Fitting a Helical Minibinder to a DUF3622 Protein

A surface that mixes charged and nonpolar side chains poses a chemical problem: a binder must cover it while paying for the water stripped from its polar groups. The site on this target, a DUF3622 domain-containing protein from Pseudomonadota, was such a surface, with lysines and arginines scattered among hydrophobic residues on helices and strands. All structures and binding outcomes were computed, and none was measured in the laboratory.

Target sequence, possibly a single domain of the protein: MSKTKKFSTQVLEDNGSWKAEIHRKVTAKTTTVSKAQDGFSTEQEAQDWAEAELQLFMKQLNERNKQRNQQRA

Starting binder, 80 residues: SQAAKNLRLEAMFRAKVAEAKRLASTDANRREIEMLKSQFTSVVGSSALSDKTKGFKLNKLITSLELIIASEEDAREANQ

A model of the two together, with the target as the first chain:
């Protein structure tokens, strides 16, 4: 739950098409763009991509964290 | 245009390399960062890849760096 609040999604209209961004919180007051894609025909397509991509990213991050913990010895 | 987007992705990759190197705490992560830099050079320098394919590969490289960065930050938070 708290890890998804570190990352957020944003969908923006861009010259008649849609853009999706995933943002990572760097400090309490600053964020950076983690990943972005544009060229979506609809807002829903952009939103679906952002949600799916964030879920995939979080799975990959959890996998990496598990591997790191196994290697720390 | 895709070529313009790719230049922004290149700049993003270079910034994230600097961030990842600053945060890296293991030799494995440092080696992975160097491997990603090598792959980046190959993608950017390719005359065979389309702008669309370069964009796809650049996005994948950026995601790999974000995983390293986020994992290093998670490790720091876990040690607090």
């Amino acid at each position: 739950m708290s890890k998804t609040k570190k990352f957020s999604t944003q969908v923006l209209e861009d010259n008649g098409s849609w853009k999706a961004e995933i943002h990572r919180k760097v400090t309490a007051k600053t964020t950076t763009v983690s990943k972005a894609q544009d060229g979506f025909s609809t807002e829903q397509e952009a939103q679906d991509w952002a949600e799916a991509e964030l879920q995939l990213f979080m799975k990959q991050l959890n996998e990496r964290n598990k591997q790191r913990n196994q290697q720390r010895a | 245009s895709q070529a313009a987007k790719n230049l922004r992705l290149e700049a993003m990759f270079r910034a994230k390399v600097a961030e990842a190197k600053r945060l890296a705490s293991t030799d494995a992560n440092r080696r992975e960062i160097e491997m990603l830099k090598s792959q980046f050079t190959s993608v950017v320098g390719s005359s065979a890849l389309s702008d669309k394919t370069k964009g796809f590969k650049l996005n994948k490289l950026i995601t790999s760096l974000e995983l390293i960065i986020a994992s290093e930050e998670d490790a720091r938070e876990a040690n607090q």

The binder's third helix supplied most of the starting interface, with support from the first two. Each round edited the best design so far, called the parent, and edits were carried forward only if predicted binding improved.

Round 1 made S25T in a binder loop, where the serine had no consistent target contact. The prediction was essentially unchanged binding. The threonine only grazed target R68, so its extra methyl group apparently had little to rest against.

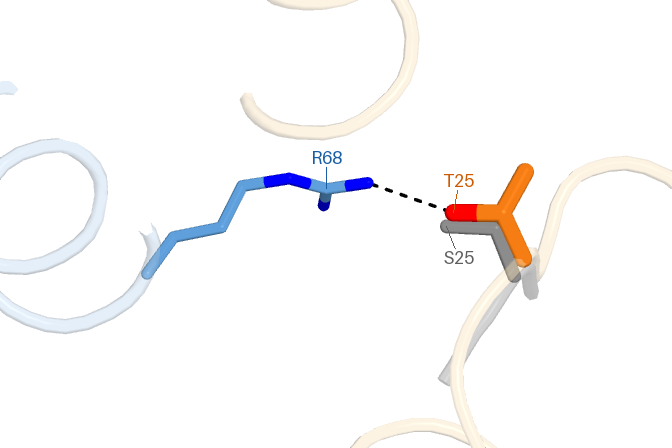
The S25T edit near target R68, with the old side chain in gray, the new one in orange and the target residue in blue. Each close-up shows one of several predicted models, with close polar atoms joined by dashes; the text goes by what most predictions agree on, which may be fewer bonds.

Round 2 made L67E in the third helix, where the leucine lay against target F57, Q60 and L61. This variant's predicted binding was far weaker than the parent's. No reliable pose emerged, but placing a carboxylate against a largely nonpolar patch probably cost both packing and hydration.

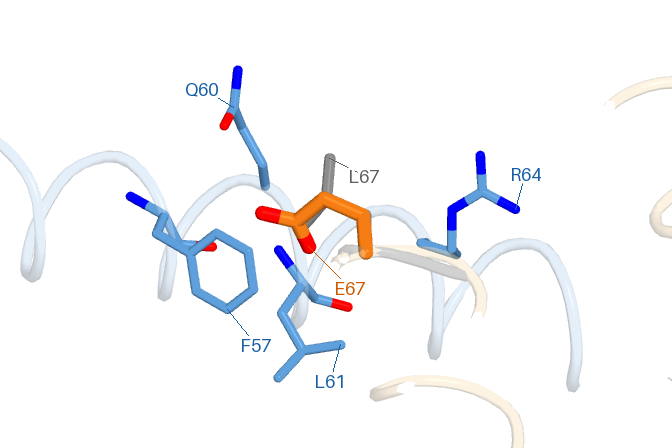
L67E overlaid on the parent's pose, with target F57, Q60, L61 and R64.

Round 3 combined K5L/I69S. In the first helix, K5 had formed a salt bridge with target D38, while I69 in the third only brushed target R24. With both edits, affinity was expected to hold steady. The bridge disappeared and both new residues made only marginal contact, suggesting that neither original side chain was essential.

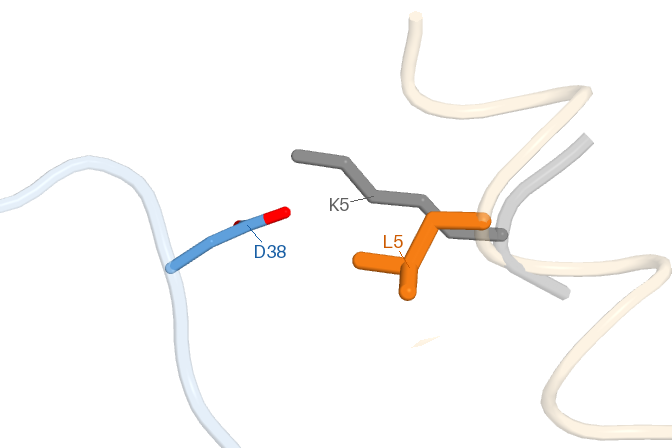
K5L beside target D38.

Round 4 combined A28E/T63W. In the second helix, A28 had no regular partner; in the third, T63 hydrogen-bonded to target K35 and touched F57. The pair was predicted to enhance binding and became the parent. The tryptophan spread across target K35, E53, L56, F57 and Q60, hydrogen-bonding to Q60, whereas E28 scarcely reached target Q71. The broad indole ring was the likelier contributor, although the edits were not separated here.

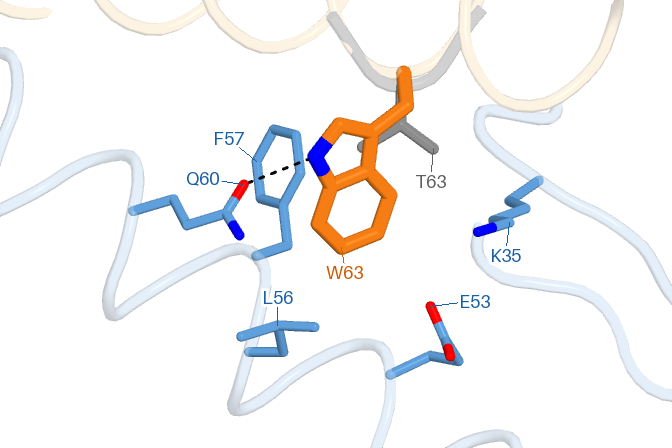
T63W among target K35, E53, L56, F57 and Q60.

Round 5 made E66Y/L67H in the third helix. E66 had paired with target R24, hydrogen-bonded to S34 and rested on F57, while L67 covered the target's F57 and L61 patch. Modelled binding fell far below the parent's. The tyrosine bonded to the backbone of target V33 but gave up the R24 bridge, and binder E19 lost its own bridge to that arginine. The histidine bonded to target Q60 but left L61. Either lost charge pairing or poorer nonpolar packing could have been responsible.

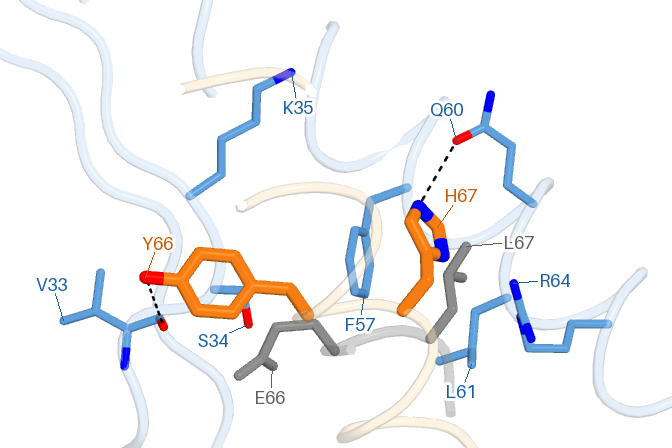
E66Y/L67H with target V33, S34, F57, Q60, L61 and their neighbors.

Round 6 shortened a third-helix acid with E73D. The glutamate had bridged target K6 and R24. A binder carrying this edit was expected to lose affinity. Aspartate kept only the K6 bridge, probably because it was too short to reach both partners.

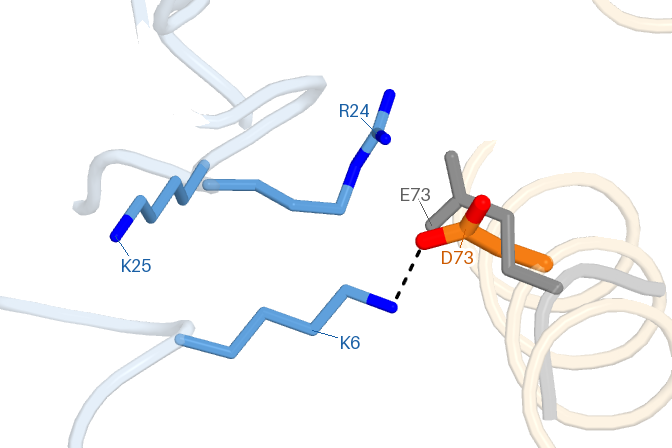
E73D with target K6, R24 and K25.

Round 7 made D74T at the next position, where the aspartate had paired with target K3 and hydrogen-bonded to N65. The calculation indicated little effect on binding. Threonine simply rested against target N65, suggesting that those polar contacts were dispensable.

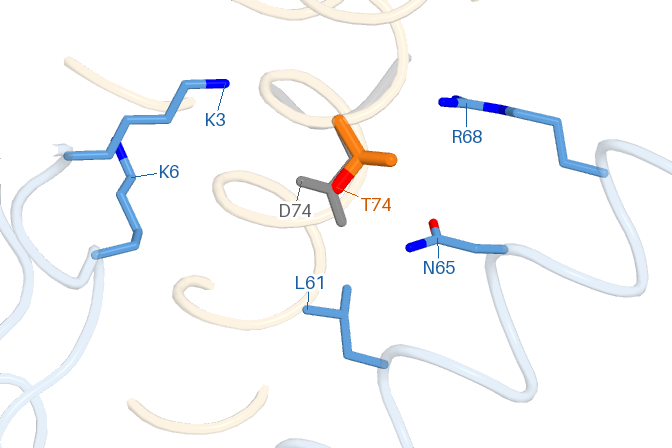
D74T with target K3, K6, L61, N65 and R68.

Round 8 made E19W in the first helix, replacing a salt-bridge partner of target R24. Predicted binding was weaker than the parent's. The tryptophan found no lasting contact, and hydrogen bonds from binder K16 and E66 to target V33 and S34 also disappeared. The glutamate may have helped organize this polar network.

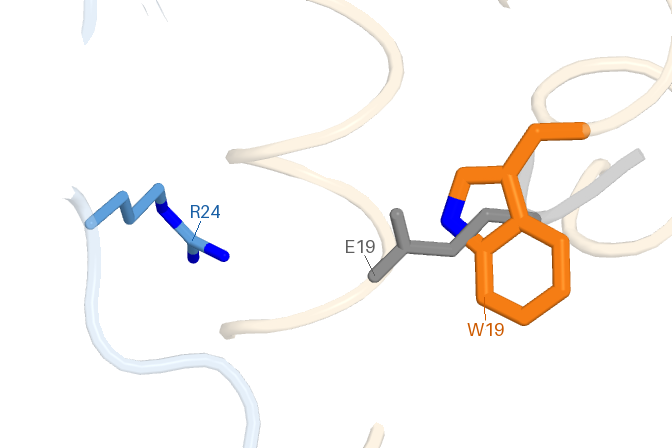
E19W near target R24.

Round 9 combined M12Y/E73Y. In the first helix, M12 had lightly touched target V33 and S34, while E73 bridged target K6 and R24. With both tyrosines, affinity was expected to fall sharply. Y12 bonded to the backbone of target V33 and S34, and Y73 lay against target R24 and V26. These contacts apparently failed to repay the lost bridges and hydrogen bonds, but neither edit could be blamed alone.

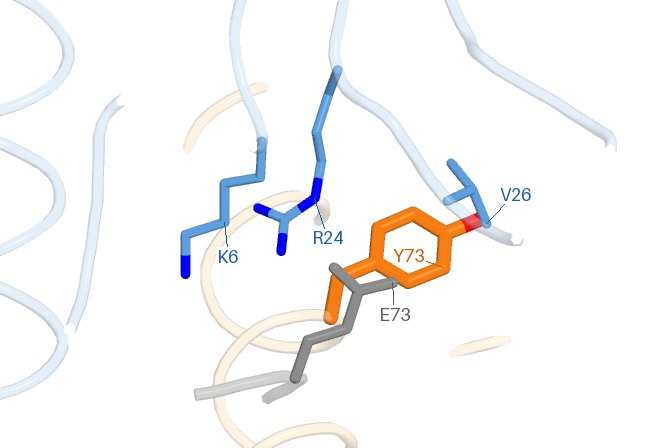
E73Y with target K6, R24 and V26.

Round 10 reversed a charge with E66R, at the glutamate that engaged target R24, S34 and F57. The prediction was reduced binding. The arginine bonded to the backbone of target T32 and V33, but the bridges from binder positions 66 and 19 to target R24 were lost, as in round 5. Both results suggested that an acid best suited this position.

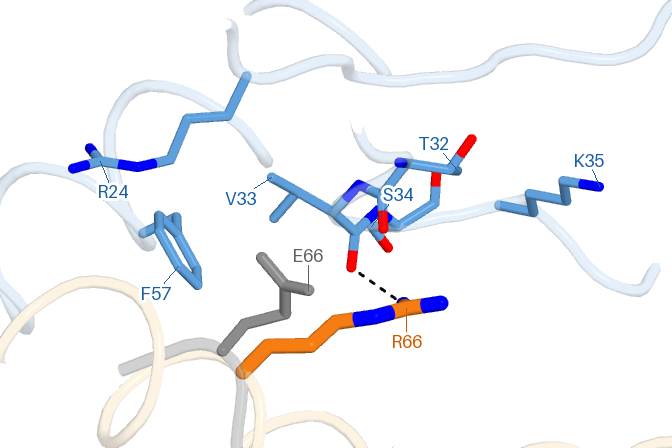
E66R with target R24, T32, V33, S34, K35 and F57.

Round 11 made D74P, again replacing the partner of target K3 and N65. This variant was modelled as binding more weakly than the parent. Proline made no stable contact, and binder W63 lost its hold on target E53, L56 and Q60. Since threonine had been tolerated, the likely cause was distortion of the helix by proline, which lacks a backbone amide hydrogen.

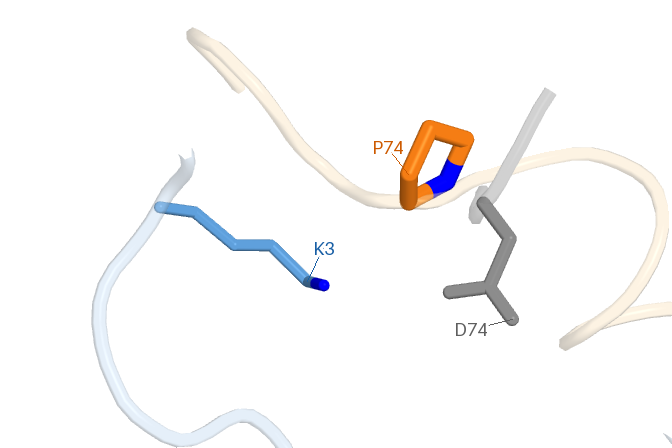
D74P near target K3, with the parent binder overlaid on the new pose.

Round 12 made A75W toward the end of the third helix, where alanine touched target R68. With this edit, affinity was expected to rise, and the variant became the parent. The tryptophan also lay against R68, which gained a hydrogen bond from binder S25 and lost one to the backbone of binder S71. An aromatic face plausibly offered the arginine more surface and a cation–π interaction.

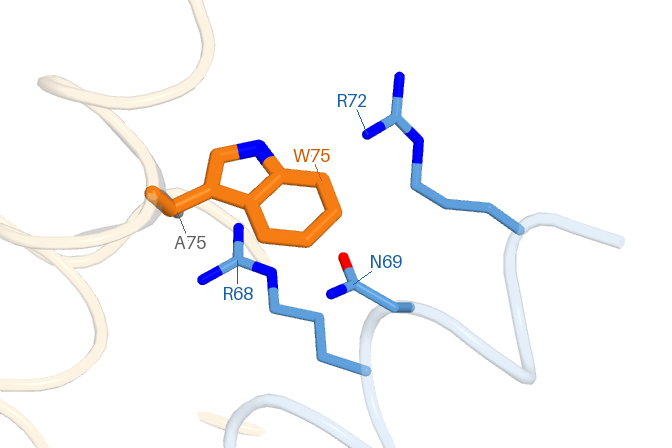
A75W with target R68, N69 and R72.

Round 13 made W63F, shrinking the ring that spanned target K35, E53, L56, F57 and Q60. The edit was predicted to reduce binding. Phenylalanine retained only the F57 contact, which suggested that the indole's size, and perhaps its hydrogen-bond donor, mattered beyond aromaticity alone.

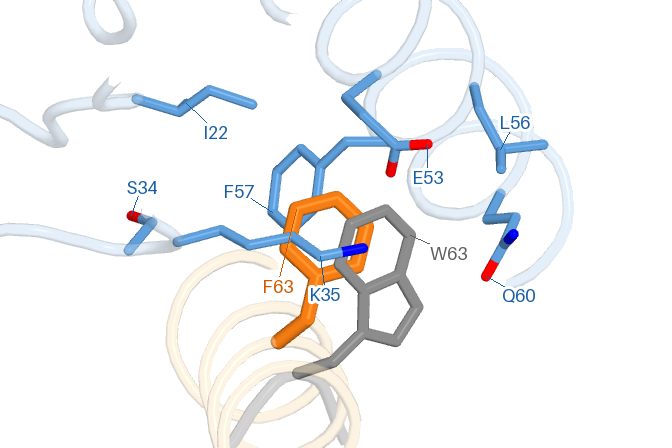
W63F with target I22, S34, K35, E53, L56, F57 and Q60.

Round 14 made K60E at a third-helix lysine with no persistent target contact. Computed binding was stronger than the parent's, and the edit was kept. The glutamate formed a salt bridge with target K35, apparently outweighing its proximity to the target's acidic E53. Binder W63 also shifted, leaving target L56 and Q60 to touch I22 and S34 and hydrogen-bond to E53.

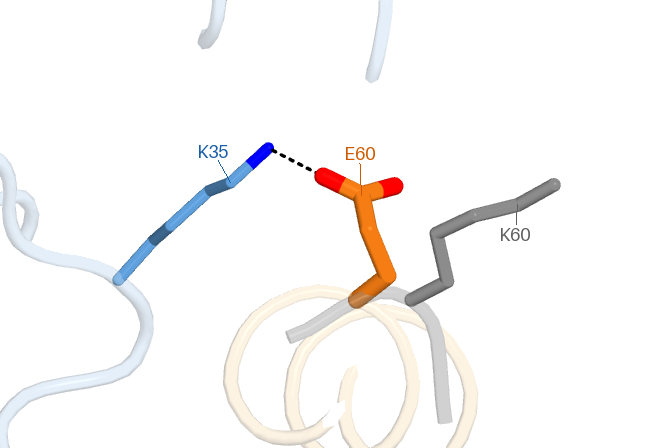
K60E beside target K35.

Round 15 combined E60D/E73Y, altering the acid paired with target K35 and the one bridging target K6 and R24. A binder carrying both was expected to keep about the same affinity, so the parent stayed. D60 preserved its bridge without crowding target E53, while Y73 only skimmed target R24. A gain at one position may have masked a loss at the other, or the E73 bridges may have mattered less in this parent.

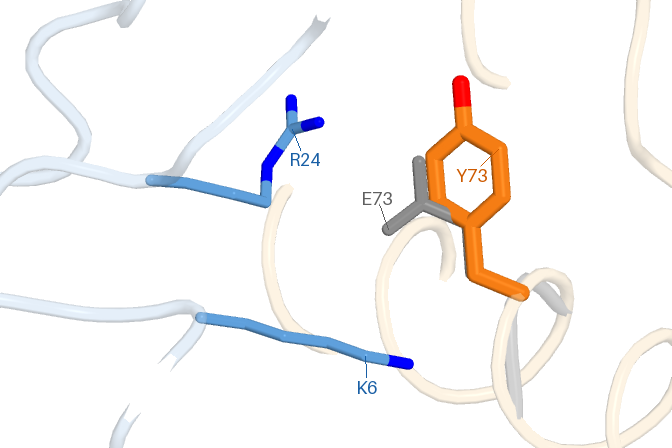
E73Y with target K6 and R24.

Round 16 made K16L in the first helix. The lysine had sat near the like-charged target R24 while hydrogen-bonding to target T32 and the V33 backbone. The prediction was a large loss of binding. Leucine made neither bond, and binder E73 lost its bridge to target R24. The lysine's hydrogen bonds were probably worth more than any repulsion cost.

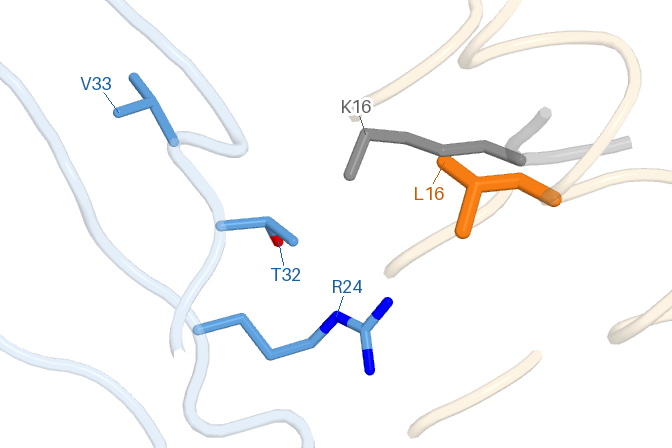
K16L with target R24, T32 and V33.

The best design came from round 14 and carried A28E/K60E/T63W/A75W. Its interface was confidently modelled, and its predicted binding was far stronger than that of the starting binder.

Final sequence: SQAAKNLRLEAMFRAKVAEAKRLASTDENRREIEMLKSQFTSVVGSSALSDKTKGFKLNELIWSLELIIASEEDWREANQ

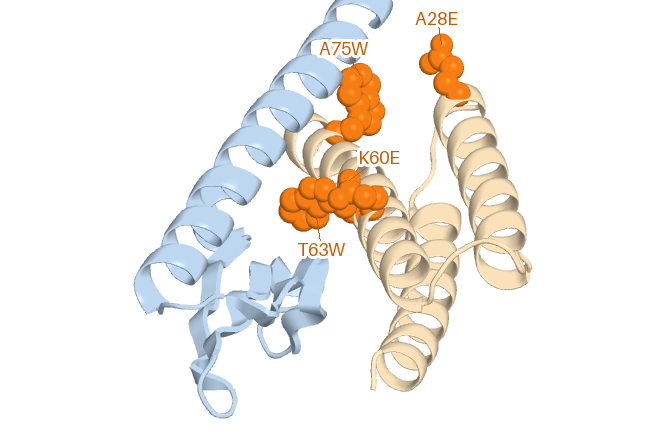
The final complex, with the target in pale blue, the binder in pale orange and the side chains changed from the start as orange spheres.

The predictions favored a binder whose third helix combined nonpolar packing with well-placed acids. Leucine at binder position 67 covered target F57 and L61, tryptophan at 63 lay among target I22, K35 and F57, and tryptophan at 75 rested against target R68 and R72. Glutamates at 19 and 66 paired with target R24, and an acid at 60 paired with target K35. Glutamate at 73 reached both target K6 and R24, though the case for it was less uniform. In the first helix, lysine at 16 supplied hydrogen bonds to a target strand.

Binder positions 5, 25, 69 and 74 each tolerated a substitution. The predictions argued against a charge at 67, a smaller ring at 63, a shorter acid at 73, proline at 74, and replacing the charged residues at 16, 19 or 66 with side chains that disrupted the network around target R24.